Scientist: The target is an HPt domain-containing protein from Bacteroidota, possibly just one domain of it, and the binder is a nanobody.

Target: MNADGKMTYIDLTNLKAISRDDSARMHKYLVQFEHLIPERTHQLEKALTDQNRLRIRQILHKMSPQLQFFGIQNIMVTVQRLEFEYETMSLLELEQLVNEIIVKLQGALFEVSEYIRLHFK

Starting design: AVQLQASGGGFVQPGGSLRLSCAASGFTFSSYAMGWFRQAPGKEREFVSAITSSGGSTYYADSVKGRFTISRDNSKNTVYLQMNSLRAEDTATYYCAAHGKDTSTGESQLYWGQGTQVTVSS

Backbone model:
Amino acid sequence: MNADGKMTYIDLTNLKAISRDDSARMHKYLVQFEHLIPERTHQLEKALTDQNRLRIRQILHKMSPQLQFFGIQNIMVTVQRLEFEYETMSLLELEQLVNEIIVKLQGALFEVSEYIRLHFK
Amino acid sequence: AVQLQASGGGFVQPGGSLRLSCAASGFTFSSYAMGWFRQAPGKEREFVSAITSSGGSTYYADSVKGRFTISRDNSKNTVYLQMNSLRAEDTATYYCAAHGKDTSTGESQLYWGQGTQVTVSS
């Protein structure tokens, strides 16, 4: 396994820029994001199960700044579409887009954890 | 020492089935989320499926949803991936991973298995 291999889901370019090459600051942001992902995934799952479209939008809106910093695999296109169209989407399409977001968050979670292990342990 | 031992790979024809297992030791399995990733030659490693520590939630990449089922047995410290309706595109090395928190430090821990080869070919 190439632990330093290419990351599929995250791109840390923006995070490095806002960290201004301060290793401790970057570590703090990575740990905070890693902690955030499971909570937001759970919240999204529950909101989807409840068919609560407004709540899905609210969760994604709250996440949006962090998602932008971590460069996750074009996730912002999907998030923006949900934010603008959540009331009119079919239930099938809503489920597909929320699942796409969750999958990308799961991939990002494992990649952030791997990055922390390799660079800050 | 932490070990994640993946097994169950092999050669199978399109439309066939395989069941992967990943046996874990050296950590508190029931406290960790488990995942499967795969990597084909010349391609990036990609997420396949994950299951929460309690088993209450499962997640699937769109390419495998409806065909693959993840499950876990905490009494056997094992996570499984049932793979049905296999396609040539599923050919890859499949890796299990465990993600959780170290109880002594509170920091995230991530462990990877060595992988098992799945080859789908006519």
């Amino acid at each position: 396994m190439n632990a330093d291999g290419k990351m599929t889901y995250i791109d840390l370019t923006n995070l490095k820029a806002i960290s201004r090459d301060d290793s401790a600051r970057m570590h703090k942001y990575l740990v905070q994001f890693e902690h955030l992902i499971p909570e937001r995934t759970h919240q999204l799952e529950k909101a989807l199960t409840d068919q609560n479209r407004l709540r899905i939008r609210q969760i994604l809106h709250k996440m949006s700044p962090q998602l932008q910093f971590f460069g996750i695999q074009n996730i912002m296109v999907t998030v923006q579409r949900l934010e603008f169209e959540y009331e009119t989407m079919s239930l099938l399409e809503l489920e597909q887009l929320v699942n796409e977001i969750i999958v990308k968050l799961q991939g990002a979670l494992f990649e952030v954890s791997e990055y922390i292990r390799l660079h800050f342990k | 020492a932490v070990q994640l031992q993946a097994s169950g790979g092999g050669f199978v024809q399109p439309g066939g089935s395989l069941r992967l297992s990943c046996a874990a030791s050296g950590f508190t399995f029931s406290s960790y989320a488990m995942g499967w990733f795969r990597q084909a030659p010349g391609k990036e490693r990609e997420f396949v499926s994950a299951i929460t520590s309690s088993g209450g939630s499962t997640y699937y990449a769109d390419s495998v949803k409806g065909r693959f089922t993840i499950s876990r047995d905490n009494s056997k410290n094992t996570v499984y991936l049932q793979m049905n309706s296999l396609r040539a595109e599923d050919t890859a090395t499949y890796y299990c991973a465990a993600h959780g928190k170290d109880t002594s430090t509170g920091e995230s821990q991530l462990y990877w298995g060595q992988g098992t080869q799945v080859t789908v070919s006519s």

How does the nanobody sit?

Colleague: Every structure and outcome here is a computational prediction, with no assay behind it. Numbering runs sequentially along each chain rather than by an antibody scheme.

The nanobody covers a mostly helical surface. Its Phe37, Ala97, His99 and Leu110 gather around target Phe110, while its Tyr59 lies against target Thr41, Glu45, Ile102 and Gln106. Framework residues Glu44, Arg45 and Phe47 engage the target's N-terminal loop, and CDR3 reaches target Glu34 and Lys121.

Scientist: What does Y59F do in CDR2?

Colleague: It is strongly disfavored by the calculation. Binder Tyr59 hydrogen-bonds to target Glu45, and phenylalanine keeps the ring but lacks the hydroxyl. The variant has no reliable pose, so the importance of that bond is an inference. The starting design remains the parent, the best design so far, on which each trial builds.

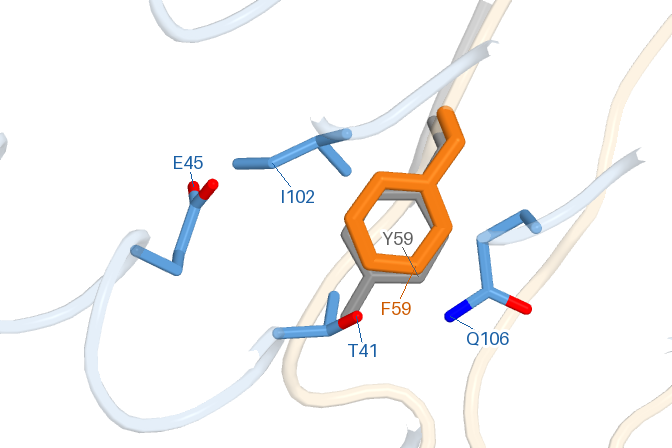
Y59F beside target Thr41, Glu45, Ile102 and Gln106, with the old side chain gray, the new one orange and target residues blue. Only one of the repeated predictions is pictured each time, with dashes for its possible hydrogen bonds; the text goes by what most predictions agree on, which may be fewer bonds.

Scientist: And A50L, also in CDR2?

Colleague: That is expected to hurt badly. Binder Ala50 only grazes target Gln106, and with leucine the complex cannot be placed confidently. There may be too little room for a larger, branched side chain.

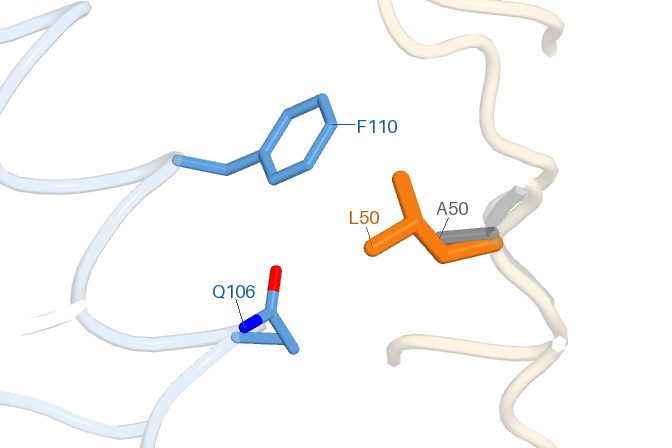
A50L with target Gln106 and Phe110.

Scientist: How does T103F fare in CDR3?

Colleague: The calculation disfavors it. Binder Thr103 has no consistent contact with the target, and the phenylalanine variant yields no dependable pose, so the contacts do not explain this result.

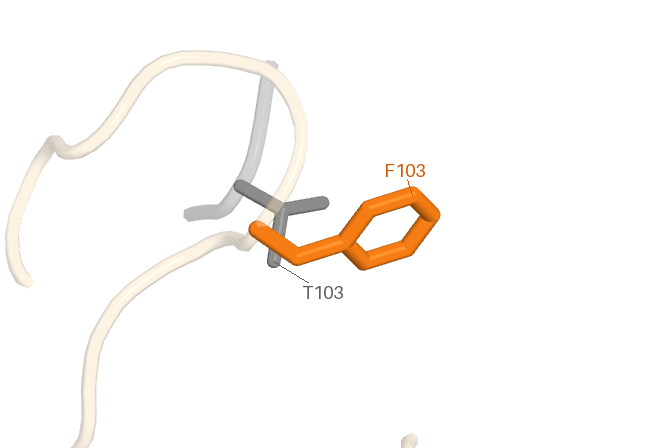
T103F, with no target residue near enough to draw.

Scientist: What about A33M in CDR1?

Colleague: It is expected to help greatly. Binder Ala33 makes no lasting contact, whereas methionine reaches target Phe110. Its flexible, nonpolar side chain suits an aromatic surface and probably covers more of the ring. Elsewhere, binder Phe47 gains contact with target Gly107, and binder Trp112 touches and hydrogen-bonds to target Glu114, although binder Glu44 stops packing against target Thr8. This design becomes the parent.

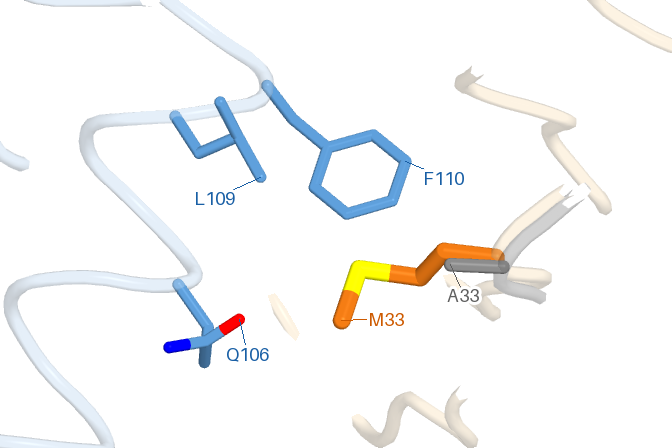
A33M with target Gln106, Leu109 and Phe110.

Scientist: What happens with G35I, two positions along?

Colleague: The calculation disfavors it heavily. Binder Gly35 just brushes target Phe110, and no trustworthy pose emerges with isoleucine. The absence of a side chain may leave space that the target's ring or the nanobody's own fold needs.

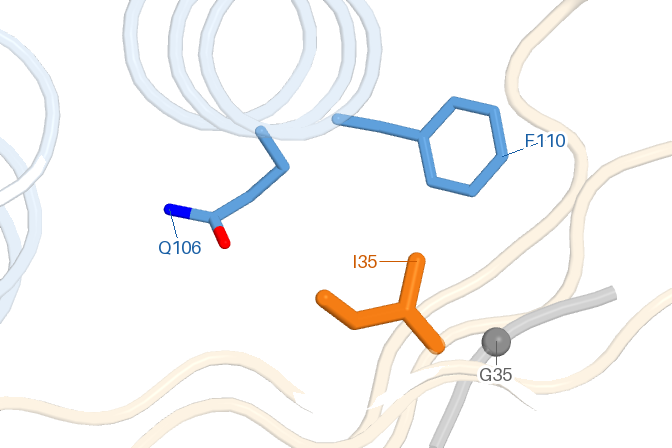
G35I with target Gln106 and Phe110.

Scientist: And L110Y in the binder's CDR3?

Colleague: This change is expected to hurt a great deal. Binder Leu110 rests against target Phe110, Ser113 and Glu114. The tyrosine variant's placement is uncertain, but a large, rigid ring plausibly crowds that stretch of helix.

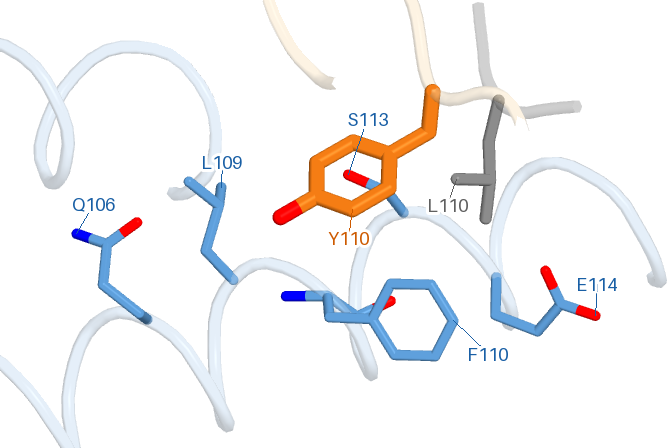
L110Y with target Phe110, Ser113, Glu114 and their neighbors.

Scientist: How about H99R, in the same loop?

Colleague: It is favored by the calculation. Binder His99 hydrogen-bonds to target Glu34, and arginine makes that a salt bridge. It also keeps contact with target Leu109 and Phe110 and hydrogen-bonds to target Ser113. A long chain with a positive tip seems well matched to a nonpolar patch beside an acid.

Binder Ala50 now meets target Phe110, and binder Asp62 bonds to target Asn99, while a backbone hydrogen bond between binder Ser108 and target Lys121 disappears. H99R joins A33M in the parent.

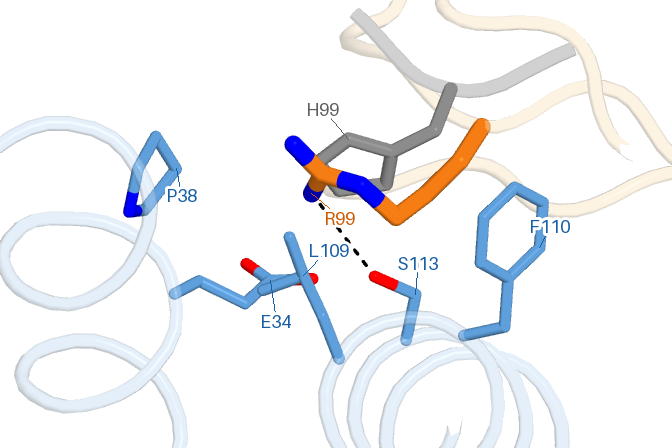
H99R with target Glu34, Leu109, Phe110 and Ser113.

Scientist: Back in CDR2, what does Y59D do?

Colleague: It is expected to hurt severely, and it leaves no reliable pose. Aspartate removes the ring that lies against target Thr41, Ile102 and Gln106, and may bring a negative charge near target Glu45. Together with Y59F, this suggests that the site needs tyrosine's hydroxyl, held out on its ring.

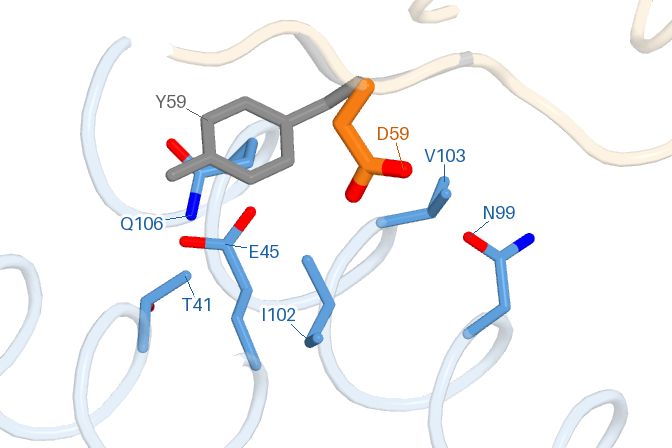
Y59D laid onto the parent's pose, with target Thr41, Glu45, Ile102 and Gln106.

Scientist: What comes of E107D in CDR3?

Colleague: The calculation is essentially indifferent. Binder Glu107 forms a salt bridge with target Lys121, and the shorter aspartate still touches the lysine but loses the bridge. Binder Arg45 gains contact with target Met1, and binder Tyr59 loses its hydrogen bond to target Glu45. The bridge therefore looks dispensable, and the Tyr59 bond alone may not explain Y59F. The parent keeps glutamate.

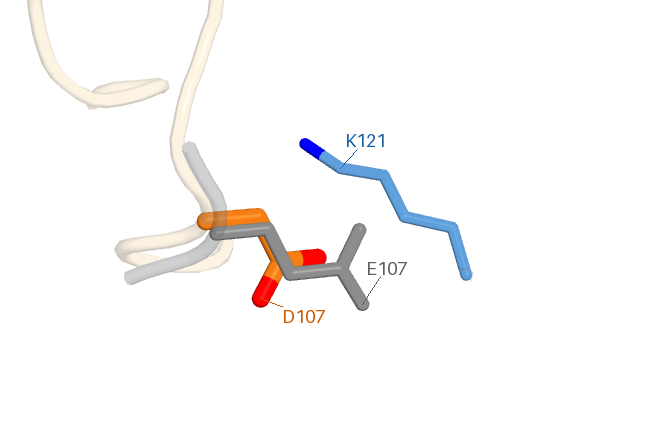
E107D with target Lys121.

Scientist: And next door, S108Q?

Colleague: That one is disfavored. Binder Ser108 hydrogen-bonds to target Glu34 and touches target Ile116. Glutamine gives up both interactions, simply resting against Glu34 and making a backbone hydrogen bond with target Lys121. Binder Arg99 gains a bond to the backbone of target Glu34 but stops packing against target Ser113, and the binder's Ala50 and Asp62 lose the contacts that came with H99R. The longer side chain may nudge the wider interface out of position.

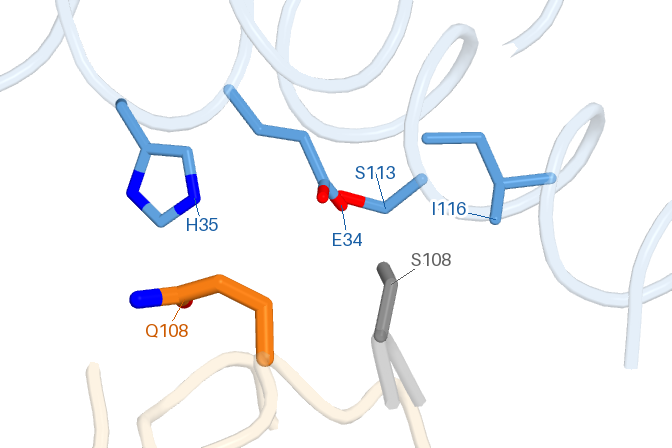
S108Q with target Glu34, His35, Ser113 and Ile116.

Scientist: How does L110I compare with the parent?

Colleague: It comes out about even. Isoleucine keeps leucine's contacts with target Phe110, Ser113 and Glu114 and adds target Arg117, but binder Arg45 loses its salt bridge to Glu114. Gain and loss may cancel for a side chain of the same size, and the parent is unchanged.

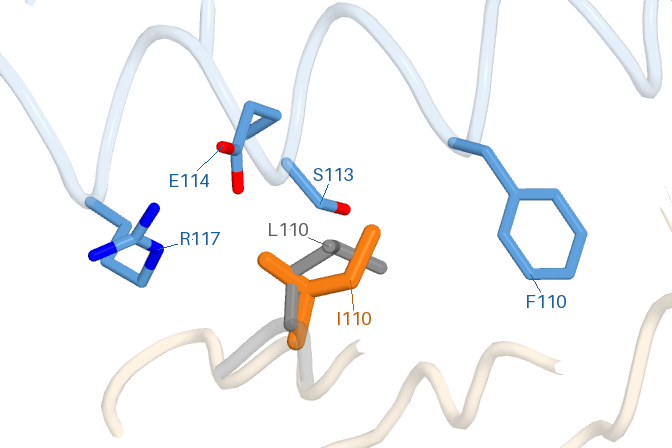
L110I with target Phe110, Ser113, Glu114 and Arg117.

Scientist: What about L110A?

Colleague: The calculation favors it. Alanine no longer reaches target Phe110 but still touches target Ser113 and Glu114, and binder Phe37 gains contact with target Gly107. With tyrosine strongly disfavored and isoleucine neutral, a reasonable inference is that less bulk here lets the nanobody settle against the helix. L110A is carried forward with A33M and H99R.

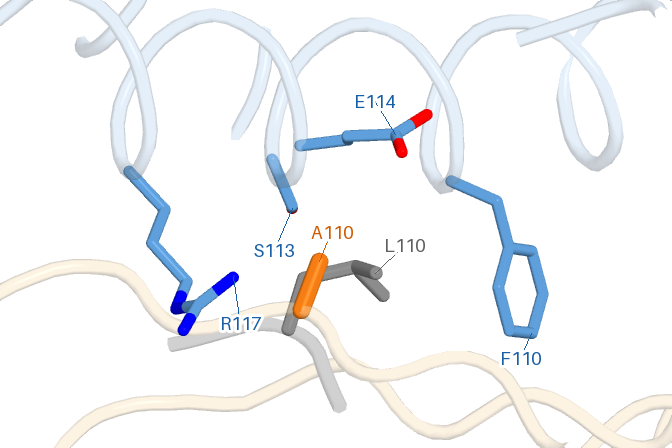
L110A with target Phe110, Ser113, Glu114 and Arg117.

Scientist: On that parent, what does R99Y do?

Colleague: It is expected to hurt. Tyrosine touches target Glu34, Leu109, Phe110 and Ser113, but lacks arginine's salt bridge to Glu34 and hydrogen bond to Ser113. The parent's salt bridge from binder Lys101 to target Glu34 also goes, as does the contact between binder Ser108 and target Ile116. Packing alone apparently cannot replace the charge pairing.

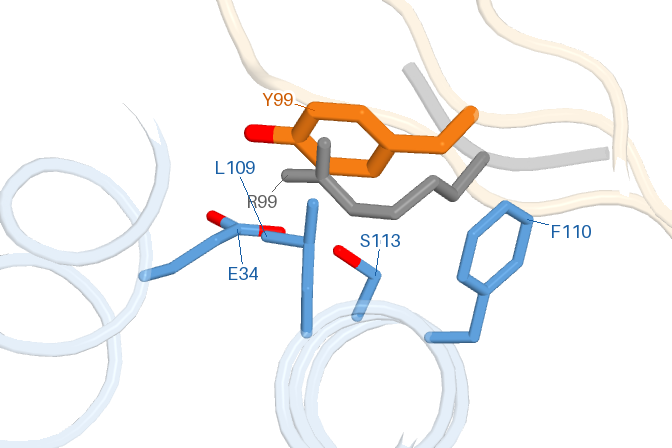
R99Y with target Glu34, Leu109, Phe110 and Ser113.

Scientist: And A97L, at the base of CDR3?

Colleague: It is sharply disfavored by the calculation. Binder Ala97 already sits against target Phe110, and the leucine variant finds no convincing pose. A methyl group may be all that fits there.

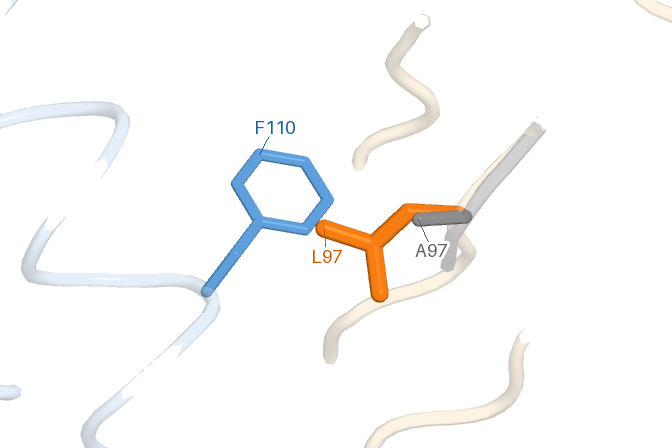
A97L laid onto the parent's pose, with target Phe110.

Scientist: What is the outcome for S108W?

Colleague: Tryptophan is expected to hurt a lot. It leans on target Glu34 without serine's hydrogen bond and loses contact with target Ile116. Binder Lys101 also loses its bridge to Glu34, and binder Tyr59 parts from target Thr41, although binder Trp112 gains contact with target Phe110. As with glutamine, extra bulk seems to disturb a site suited to a small hydrogen-bond donor.

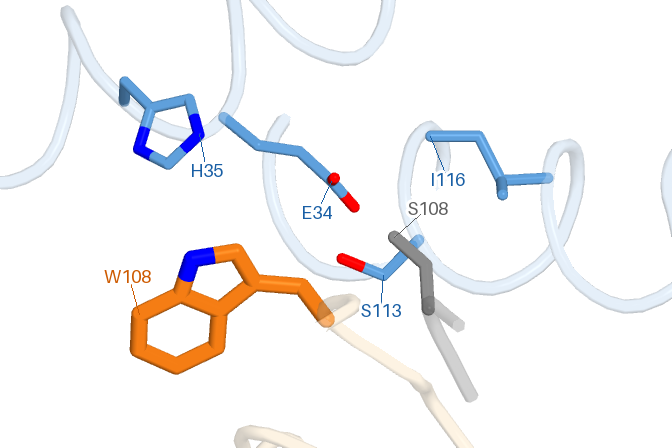
S108W with target Glu34, His35, Ser113 and Ile116.

Scientist: Which design is best overall?

Colleague: It is A33M/H99R/L110A, which the calculation strongly favors over the start and models with a confident interface.

Final design: AVQLQASGGGFVQPGGSLRLSCAASGFTFSSYMMGWFRQAPGKEREFVSAITSSGGSTYYADSVKGRFTISRDNSKNTVYLQMNSLRAEDTATYYCAARGKDTSTGESQAYWGQGTQVTVSS

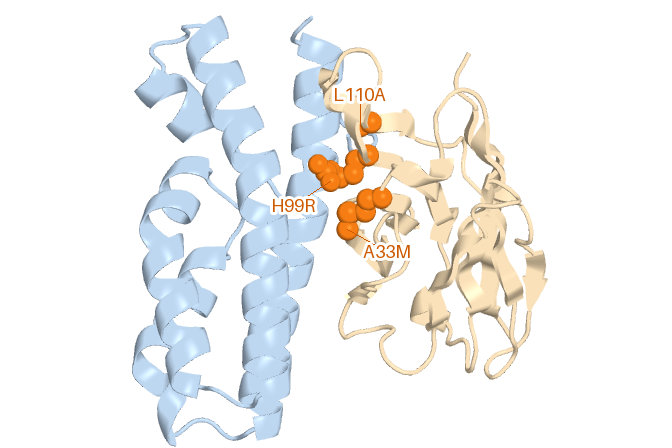
The whole final complex, with the target pale blue, the binder pale orange and the side chains changed by A33M/H99R/L110A as orange spheres.

Scientist: So what does this target want from a binder?

Colleague: The predictions favor a close, nonpolar surround for target Phe110, supplied by binder Met33, Phe37, Ala50, Ala97 and the stem of Arg99. At target Glu34 they favor positive charge and hydrogen-bond donors, from binder Arg99, Lys101 and the small Ser108. They also favor keeping binder Tyr59 beside target Glu45. The framework contributes too, with Glu44, Arg45 and Phe47 on the target's N-terminal loop and Trp112 on target Glu114, though no trial tests those positions.

Added size is expected to help at binder position 33, where methionine reaches the target's ring, while small residues are favored at 35, 50, 97, 108 and 110. The predictions argue against adding bulk at those positions, trading binder Arg99 for tyrosine, replacing Tyr59 with phenylalanine or aspartate, or putting phenylalanine at binder position 103.